Fitting a nanobody to the strands of a MATH domain

How does a binder grip a surface where aromatic rings lie among acidic and basic side chains? Rings offer nonpolar surface to cover, but any polar group buried along with them needs a partner to replace the water it loses. That is the problem posed by this site on a MATH domain-containing protein from Caenorhabditis tropicalis. None of the binders here has been made or tested, and all structures and effects on binding are predictions.

The target sequence is: MDKGEWKSSLMKYHFNIPLNVIIDHRNDHLDVWFYCKRNSSIPWSVQCAFQIQIVHPSGKTKSEEQEMVFKTPQGYCWYHFMKWEEMKKEYLVGDQLTVSVNVVINKITGICVNSCSTPYLVSWKKPKFFFLN

The starting binder, a 121-residue nanobody, is: QVQLVESGGGLVQAGGSLRLSCTASGYSISLFAMAWYRQAPGKERELVAAIQSDGSTNYADSVKGRFTISRDNTKNTVSLQMDSLKPEDTAVYYCNAREPVFDTDDIYDFWGQGTQVTVSS

Computed backbone of the complex, before any changes:
């Protein structure tokens, strides 16, 4: 069915929050995941806005964005983000795909972000942007 | 190990309604992204609708306003309500469940065997 699948993933830690982008070739398309891998028995949450852009060599982008509250390891999948043949023909430079990831963490509870022993609440938006290539 | 079983397919006249159901066993789908795909003879399989673990939904343009995806995590079930059916909706409909595998780059990807929907004019 989805034979010869190609996967690429990038992991970044921000405020002790493991965030992962997975690009997956299925059914002649790219599917894109944004996934929080934090696993803790102590209750926690992260309110997160995120934008994924696949960047054309001309500078144009195909972009999707979403907001989610993570409380467990879980993610969001953009099904059929781009046709596989479109990506191969138009978006690759030297066999590389440029992916830009922008993340805004709006609220954190139950997570120690500076090696502290107690969780704290972050009630204000802290704009942080991660760019992946 | 995870089994997805579709039900509710059949023959219906154009303009009618049908409700597909997909029940999972062997694993909780509460954290899975769930989707319905369809494939008509001689055509590529296409995404019809998806519902994420947080309940947010996406629809193919061809079915927006006519189809509704929903999930019931307590019954381990995802459903597709199909209203205002057209002959073009005739296809085998497949339930799909996906979830990234913790601590790896793999993705769980489970498929049902499909259920036939036939819309007569």
């Amino acid at each position: 069915m989805d034979k010869g699948e190609w996967k690429s993933s990038l992991m970044k830690y921000h405020f002790n929050i493991p965030l992962n982008v997975i690009i997956d070739h299925r059914n002649d398309h790219l599917d894109v995941w944004f996934y929080c891998k934090r696993n803790s028995s102590i209750p926690w949450s992260v309110q997160c806005a995120f934008q994924i852009q696949i960047v054309h060599p001309s500078g144009k982008t195909k972009s999707e964005e979403q907001e989610m509250v993570f409380k467990t390891p879980q993610g969001y999948c953009w099904y059929h983000f781009m046709k596989w043949e479109e990506m191969k023909k138009e978006y690759l430079v030297g066999d590389q795909l440029t992916v830009s990831v922008n993340v805004v963490i709006n609220k954190i509870t139950g997570i120690c972000v500076n090696s502290c022993s107690t969780p704290y609440l972050v009630s204000w938006k802290k704009p942080k942007f991660f760019f992946l290539n | 190990q995870v089994q997805l079983v579709e039900s509710g397919g059949g023959l219906v006249q154009a303009g009618g309604s049908l409700r597909l159901s997909c029940t999972a066993s062997g694993y909780s789908i509460s954290l899975f992204a769930m989707a319905w795909y369809r494939q008509a003879p001689g055509k590529e399989r296409e995404l019809v609708a998806a519902i994420q673990s947080d309940g947010s939904t996406n629809y193919a343009d061809s079915v927006k306003g006519r189809f509704t995806i929903s999930r019931d995590n307590t019954k381990n079930t995802v459903s597709l309500q199909m209203d205002s059916l057209k002959p073009e909706d005739t296809a085998v409909y497949y339930c799909n469940a996906r979830e990234p595998v913790f601590d790896t780059d793999d993705i769980y990807d489970f498929w049902g065997q499909g259920t036939q929907v036939t819309v007569s004019s």

Numbering is sequential along each chain and follows no antibody scheme. At the outset, the binder's CDR2 loop lies by target Gln74 and Tyr76, its CDR3 crosses target Ile22, Trp33 and Tyr35, and several of its side chains surround target Tyr79. Changes are always to the binder. Each design is built on and compared with the reference, the best design so far, which at first is the starting nanobody.

What does Gln52→Phe do in CDR2? It is expected to reduce affinity sharply. The glutamine rests against target Tyr76 and hydrogen-bonds to the backbone of target Cys77. With phenylalanine, the complex cannot be modelled reliably. A bulky ring unable to make that bond is a plausible cause.

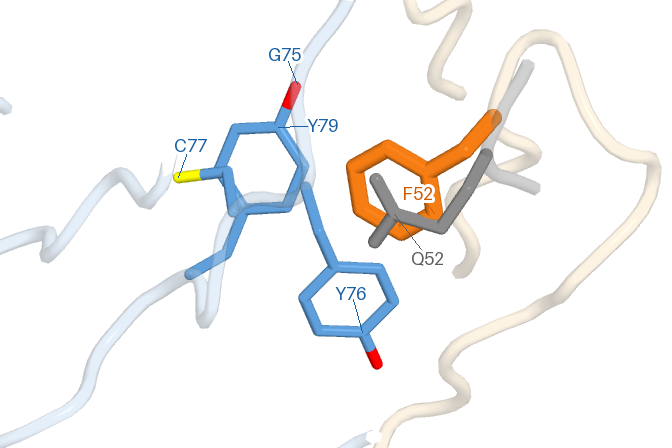
Gln52→Phe near target Tyr76 and Cys77, with the old side chain in gray, the new one in orange and target residues in blue. These views use one predicted model apiece and draw its polar contacts as dashes; the text counts only contacts that most of the models share.

How does Ser56→Gly/Ile107→Leu fare? It underperforms badly in silico. In the reference, binder Ser56 only grazes target Tyr76, while binder Ile107 lies against target Lys7, Asp24 and Trp33. The new design has no dependable binding geometry, so neither change can be singled out.

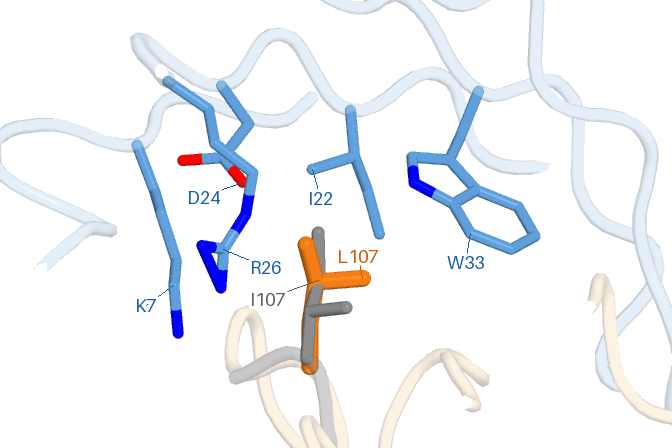
Ile107→Leu near target Lys7, Asp24 and Trp33.

What follows from Ser53→Asn in CDR2? A large reduction in affinity is expected. The serine hydrogen-bonds to target Gln74, whereas with asparagine the binder's placement becomes uncertain. Both residues are polar, so the short reach of the hydroxyl may be what matters.

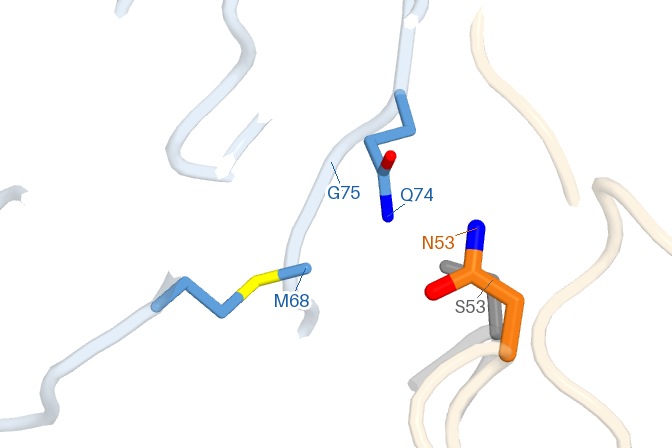
Ser53→Asn near target Met68, Gln74 and Gly75.

What about Arg98→Gln/Ile107→Leu, both in CDR3? This design underperforms in silico. The arginine forms salt bridges with target Asp2 and Asp31, though it also sits near the like-charged target Arg26. Glutamine exchanges these for hydrogen bonds to target Asp24, Arg26 and Trp33. The leucine leaves target Lys7 for Ile22 and Tyr35, and binder Pro100 loses contact with target Ile22 and Trp33. Either change could be responsible.

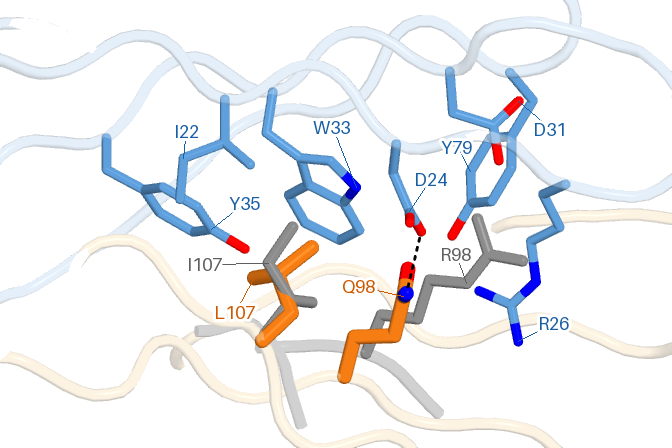
Arg98→Gln/Ile107→Leu among target Ile22, Asp24, Arg26, Asp31 and Trp33.

How does Gln52→Asn compare? It is expected to enhance affinity, and it becomes the reference. Shorter by one methylene, asparagine keeps both the contact with target Tyr76 and the bond to the target's Cys77 backbone. Binder Asp54 now leans on Tyr76, and binder Ser56 hydrogen-bonds to it. The shorter amide seems to let the loop settle closer.

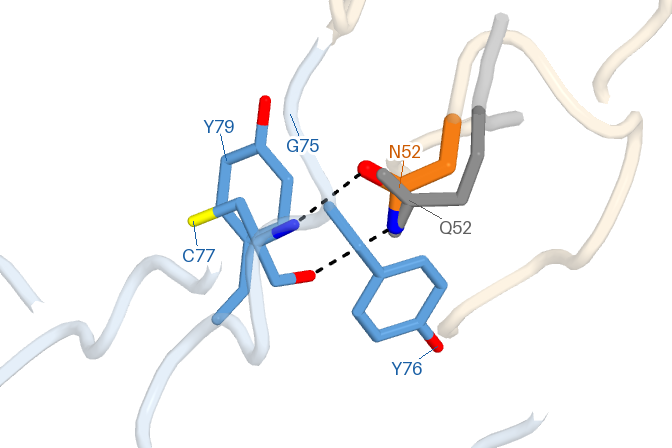
Gln52→Asn beside target Tyr76 and Cys77.

Where does Ser53→Asn/Glu99→Asp lead? It underperforms by a wide margin in silico. The asparagine gives up serine's bond to target Gln74 and merely skims that region. Binder Glu99 had only faint contact with target Trp33 and Pro73, and aspartate finds no lasting partner. Binder Leu31 also slips off Gln74. This fits the earlier result at position 53, though the aspartate may contribute.

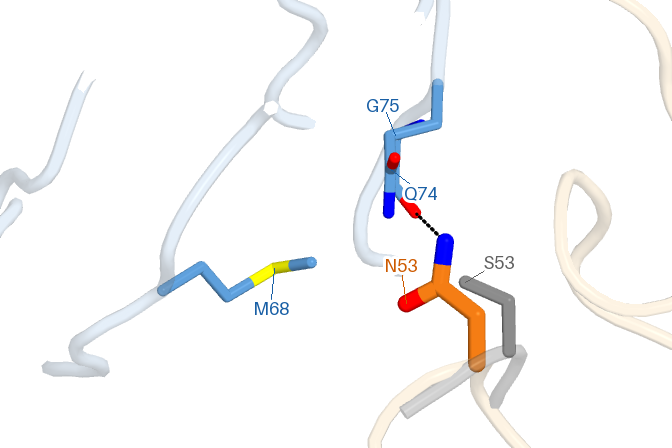
Ser53→Asn beside target Met68, Gln74 and Gly75.

What comes of Asp54→Asn/Pro100→Val? The pair outperforms the reference in silico and replaces it. The aspartate simply lay against target Tyr76. Asparagine keeps that contact, reaches target Met68, and hydrogen-bonds to target Gln66 and the backbone of Glu67. Unlike a carboxylate, an amide can donate hydrogen bonds, which may explain the fit. Valine covers target Ile22, Trp33 and Tyr35, as proline did. The gain belongs to the pair, since neither change is tested alone.

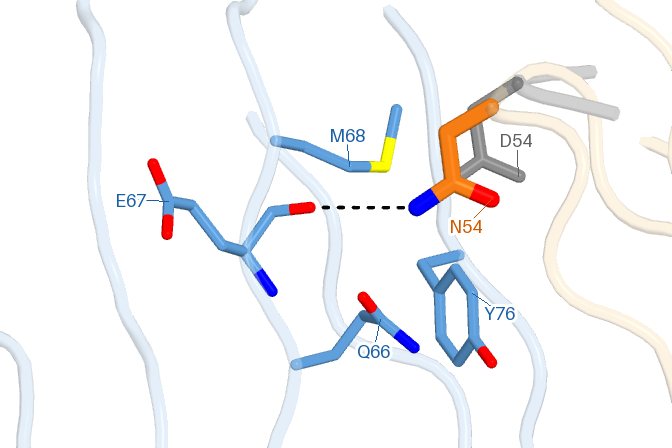
Asp54→Asn near target Gln66, Glu67, Met68 and Tyr76.

What is the effect of Asn52→Gln/Asp109→Gly? Affinity is expected to be reduced. Glutamine still bonds to the target's Cys77 backbone, but binder Asn54 loses its bonds to target Gln66 and Glu67, perhaps because the longer neighbour displaces it. Glycine trades a salt bridge with target Arg26 for a backbone hydrogen bond with target Asp2, which may also carry a cost.

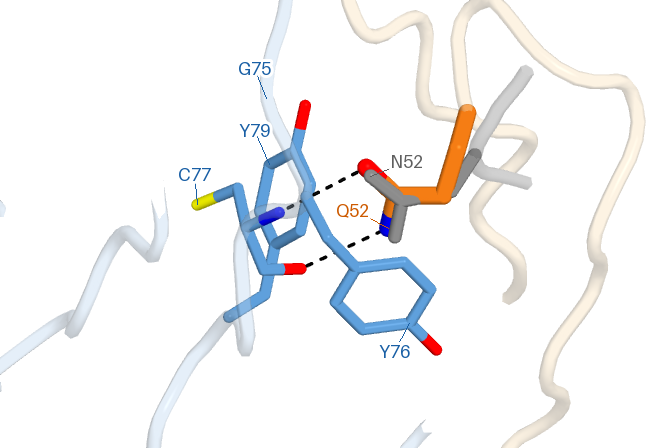
Asn52→Gln beside target Tyr76 and Cys77.

How does Ala33→His/Arg98→Ser perform? It falls far behind the reference in silico. The histidine in CDR1 keeps alanine's contact with target Tyr79 and adds target Trp33. Serine hydrogen-bonds to target Arg26 but forfeits the arginine's salt bridges, which in this reference go to target Asp24 and Asp31. Bonds from CDR2 to target Gln74 and Gln66 also disappear, suggesting a disturbance well beyond the changed positions.

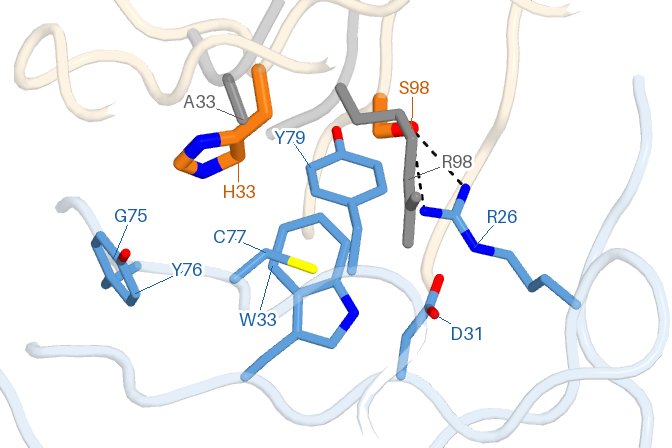
Ala33→His/Arg98→Ser near target Arg26, Asp31, Trp33 and Tyr79.

What does Asp105→Met do in CDR3? Expected affinity is essentially unchanged, and the reference stays. The aspartate hydrogen-bonds to target Asn20 and forms a salt bridge with target Lys37. Methionine instead stretches across target Glu5, Asn20, Ile22, Tyr35 and Lys37. The added packing appears to offset the lost polar interactions.

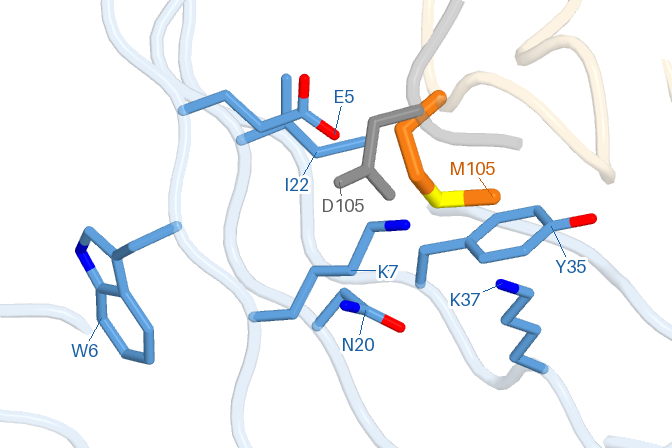
Asp105→Met near target Asn20, Ile22, Tyr35 and Lys37.

And Ala50→Leu/Val101→Pro? The combination is expected to reduce affinity. Leucine touches target Tyr79, as alanine did, and proline only brushes target Tyr35, as valine did. These local contacts do not explain the result. Elsewhere, CDR1 shifts, and binder Ser53 and Ser56 lose their bonds to target Gln74 and Gln66, respectively.

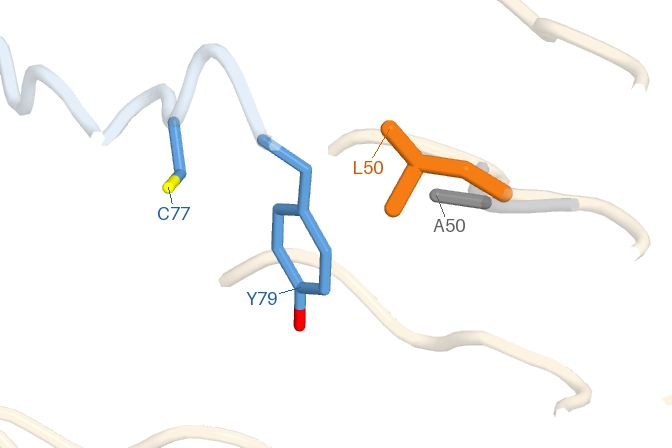
Ala50→Leu beside target Cys77 and Tyr79.

What happens with Ser56→Leu/Arg98→Glu? A steep reduction in affinity is expected. Leucine still meets target Tyr76 but cannot make serine's hydrogen bonds to it and to target Gln66. Glutamate gains a salt bridge with target Arg26, yet puts negative charge beside target Asp24 and Asp31. Repulsion and lost hydrogen bonds could both contribute.

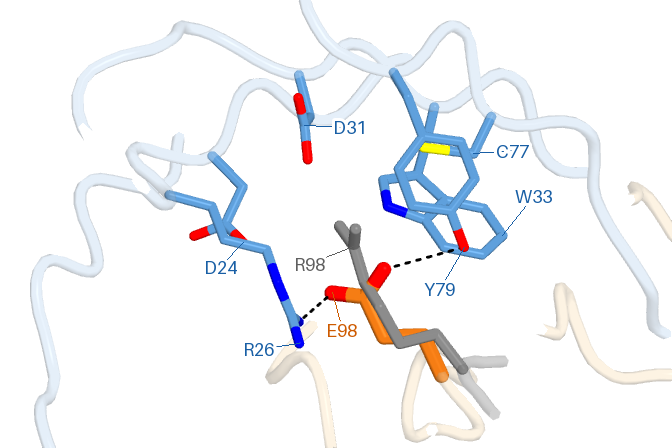
Arg98→Glu among target Asp24, Arg26, Asp31 and Trp33.

How does Arg98→Lys/Glu99→Arg turn out? It performs on a par with the reference in silico and is not carried forward. Lysine keeps the salt bridge to target Asp31, though not to Asp24, and lies against target Trp33 and Tyr79. At position 99, glutamate's bond to the backbone of target Gly75 is lost, and arginine makes only glancing contacts. New bonds from the binder's backbone to target Tyr79 and Tyr35 may compensate.

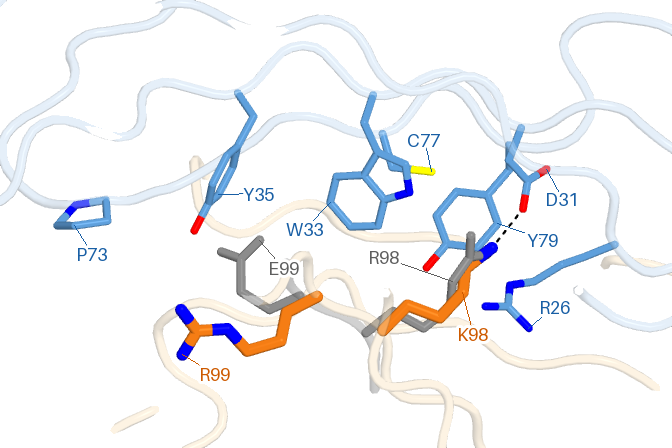
Arg98→Lys/Glu99→Arg near target Asp31, Trp33, Tyr35 and Tyr79.

What does Asn52→Leu/Glu99→Lys bring? In silico, it underperforms severely. Leucine is close to asparagine in size and still meets target Tyr76, but cannot bond to the target's Cys77 backbone. Lysine loses glutamate's contacts with target Gln74 and Gly75, and binder Asn54 loses its bonds to target Gln66 and Glu67. Since the previous design tolerates a positive charge at 99, suspicion falls on the leucine, without proof.

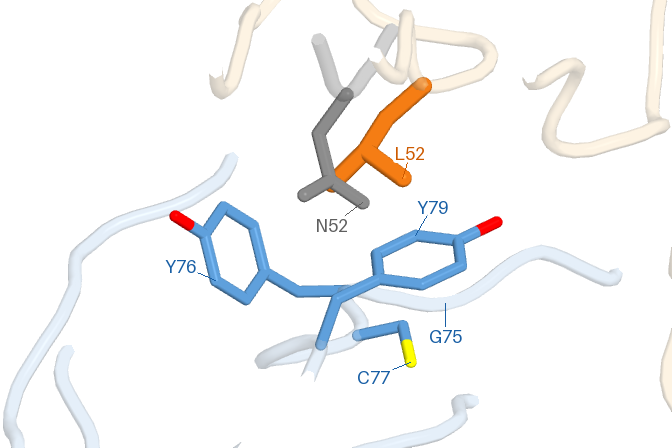
Asn52→Leu beside target Tyr76 and Cys77.

What does Ser53→Asn do alone in the present reference? It is expected to reduce affinity. The complex can be modelled this time, but the bond to target Gln74 is gone, and the amide makes only light contact with target Met68, Gln74 and Gly75. With no other change involved, this supports the idea that serine's small hydroxyl suits the spot.

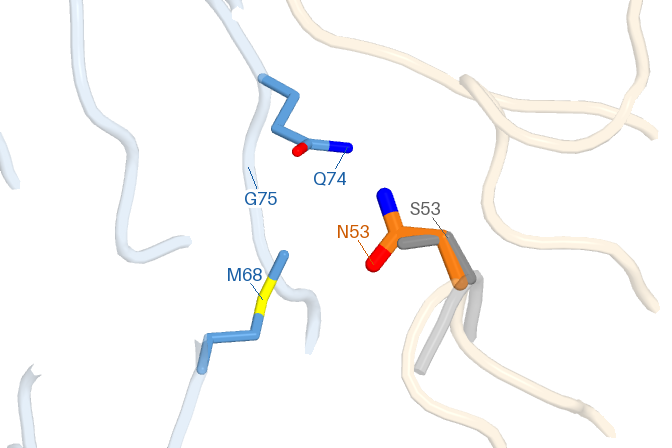
Ser53→Asn next to target Met68, Gln74 and Gly75.

How does Phe102→Tyr fare in CDR3? Expected affinity stays about level, so the reference is kept. Either ring rests against target Asn39 and Pro73. The added hydroxyl finds no target partner and presumably stays in contact with water.

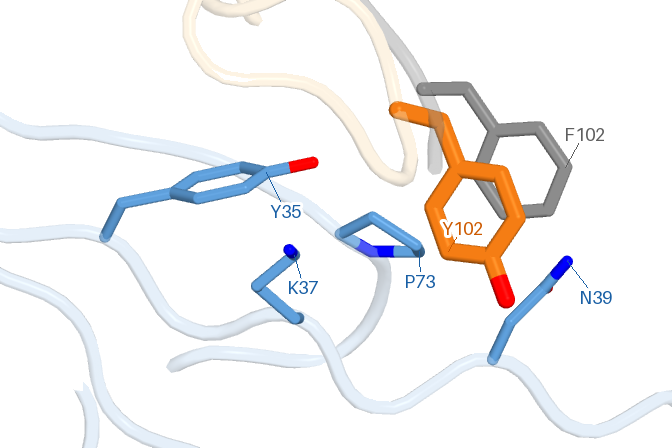
Phe102→Tyr beside target Asn39 and Pro73.

What results from Leu31→His/Asn54→Met? This design underperforms heavily in silico. Histidine retains leucine's contact with target Thr72 and adds target Gln74. Methionine keeps only the contact with target Met68, losing Tyr76 and the hydrogen bonds to Gln66 and Glu67. Binder Ser56 loses its bond to Gln66 too. The broken polar network is a likely cause, although the histidine is not tested separately.

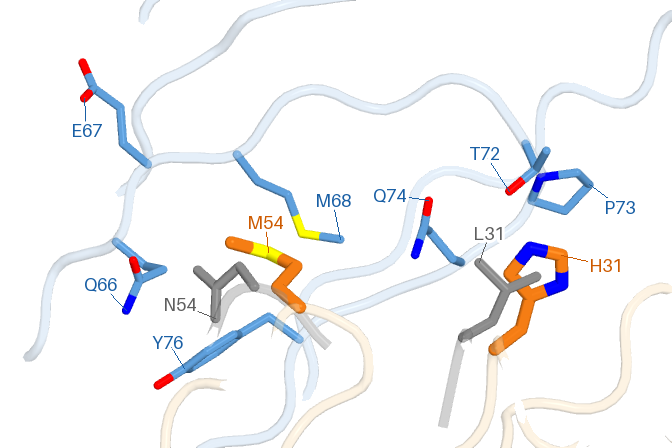
Leu31→His/Asn54→Met near target Gln66, Glu67, Met68, Thr72 and Gln74.

What about Ala50→Tyr/Arg98→Gln? The pair is expected to enhance affinity and becomes the reference. Alanine touched only target Tyr79, while tyrosine also reaches target Trp78. Glutamine gives up the arginine's salt bridges, escapes its closeness to target Arg26, and settles against Tyr79. The backbone of binder Ala33 gains a bond to Tyr79, though binder Asn54 loses its bond to target Gln66. Better enclosure of the target's rings may outweigh the losses. Glutamine at 98 also appeared in a design that underperformed, so neither change can claim the credit alone.

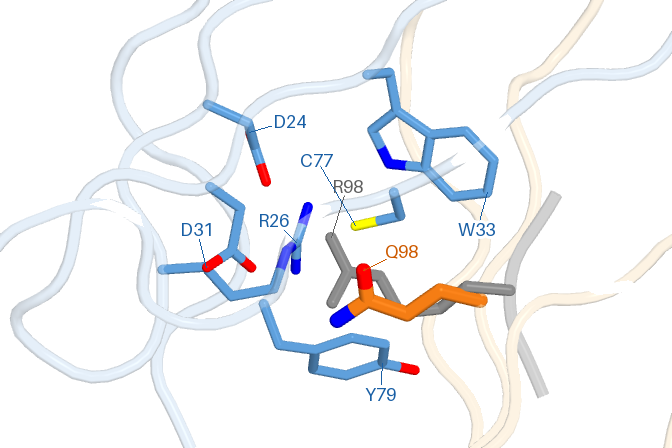
Arg98→Gln near target Asp24, Arg26, Asp31, Trp33 and Tyr79.

This last design is the best overall. It carries Ala50→Tyr/Gln52→Asn/Asp54→Asn/Arg98→Gln/Pro100→Val, has a confidently modelled interface, and far outperforms the starting nanobody in silico.

Its sequence is: QVQLVESGGGLVQAGGSLRLSCTASGYSISLFAMAWYRQAPGKERELVAYINSNGSTNYADSVKGRFTISRDNTKNTVSLQMDSLKPEDTAVYYCNAQEVVFDTDDIYDFWGQGTQVTVSS

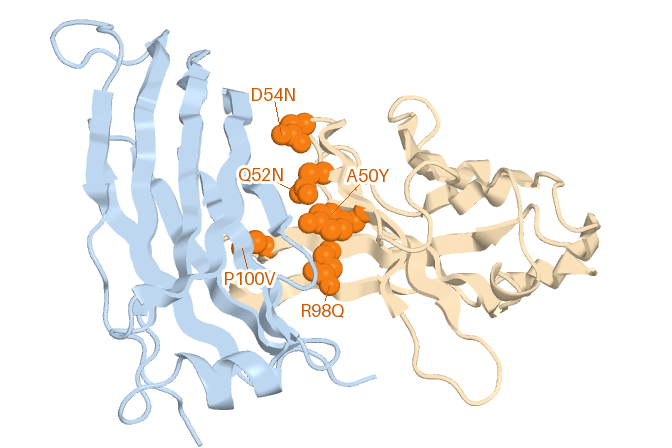
The final complex, with the target in pale blue, the binder in pale orange and the side chains that differ from the start as orange spheres.

So what does this target want? Along target Gln66 to Met68 and Gln74 to Cys77, the predictions favor compact polar side chains in CDR2: asparagine at binder positions 52 and 54, and serine at 53 and 56. Around target Trp78 and Tyr79, they favor tyrosine at binder position 50 together with glutamine at 98, supported by binder Ala33, Ala35, Tyr37 and Leu47. Over target Ile22, Trp33 and Tyr35, the best design places a small nonpolar valine at binder position 100, and it keeps binder Asp109 paired with target Arg26.

The predictions leave some freedom in CDR3, accepting either phenylalanine or tyrosine at 102 and either aspartate or methionine at 105. They disfavor lengthening binder Ser53 to asparagine and, on evidence mostly from paired changes, placing an acid at binder position 98 or nonpolar side chains at 52, 54 and 56, where the best design relies on hydrogen bonds.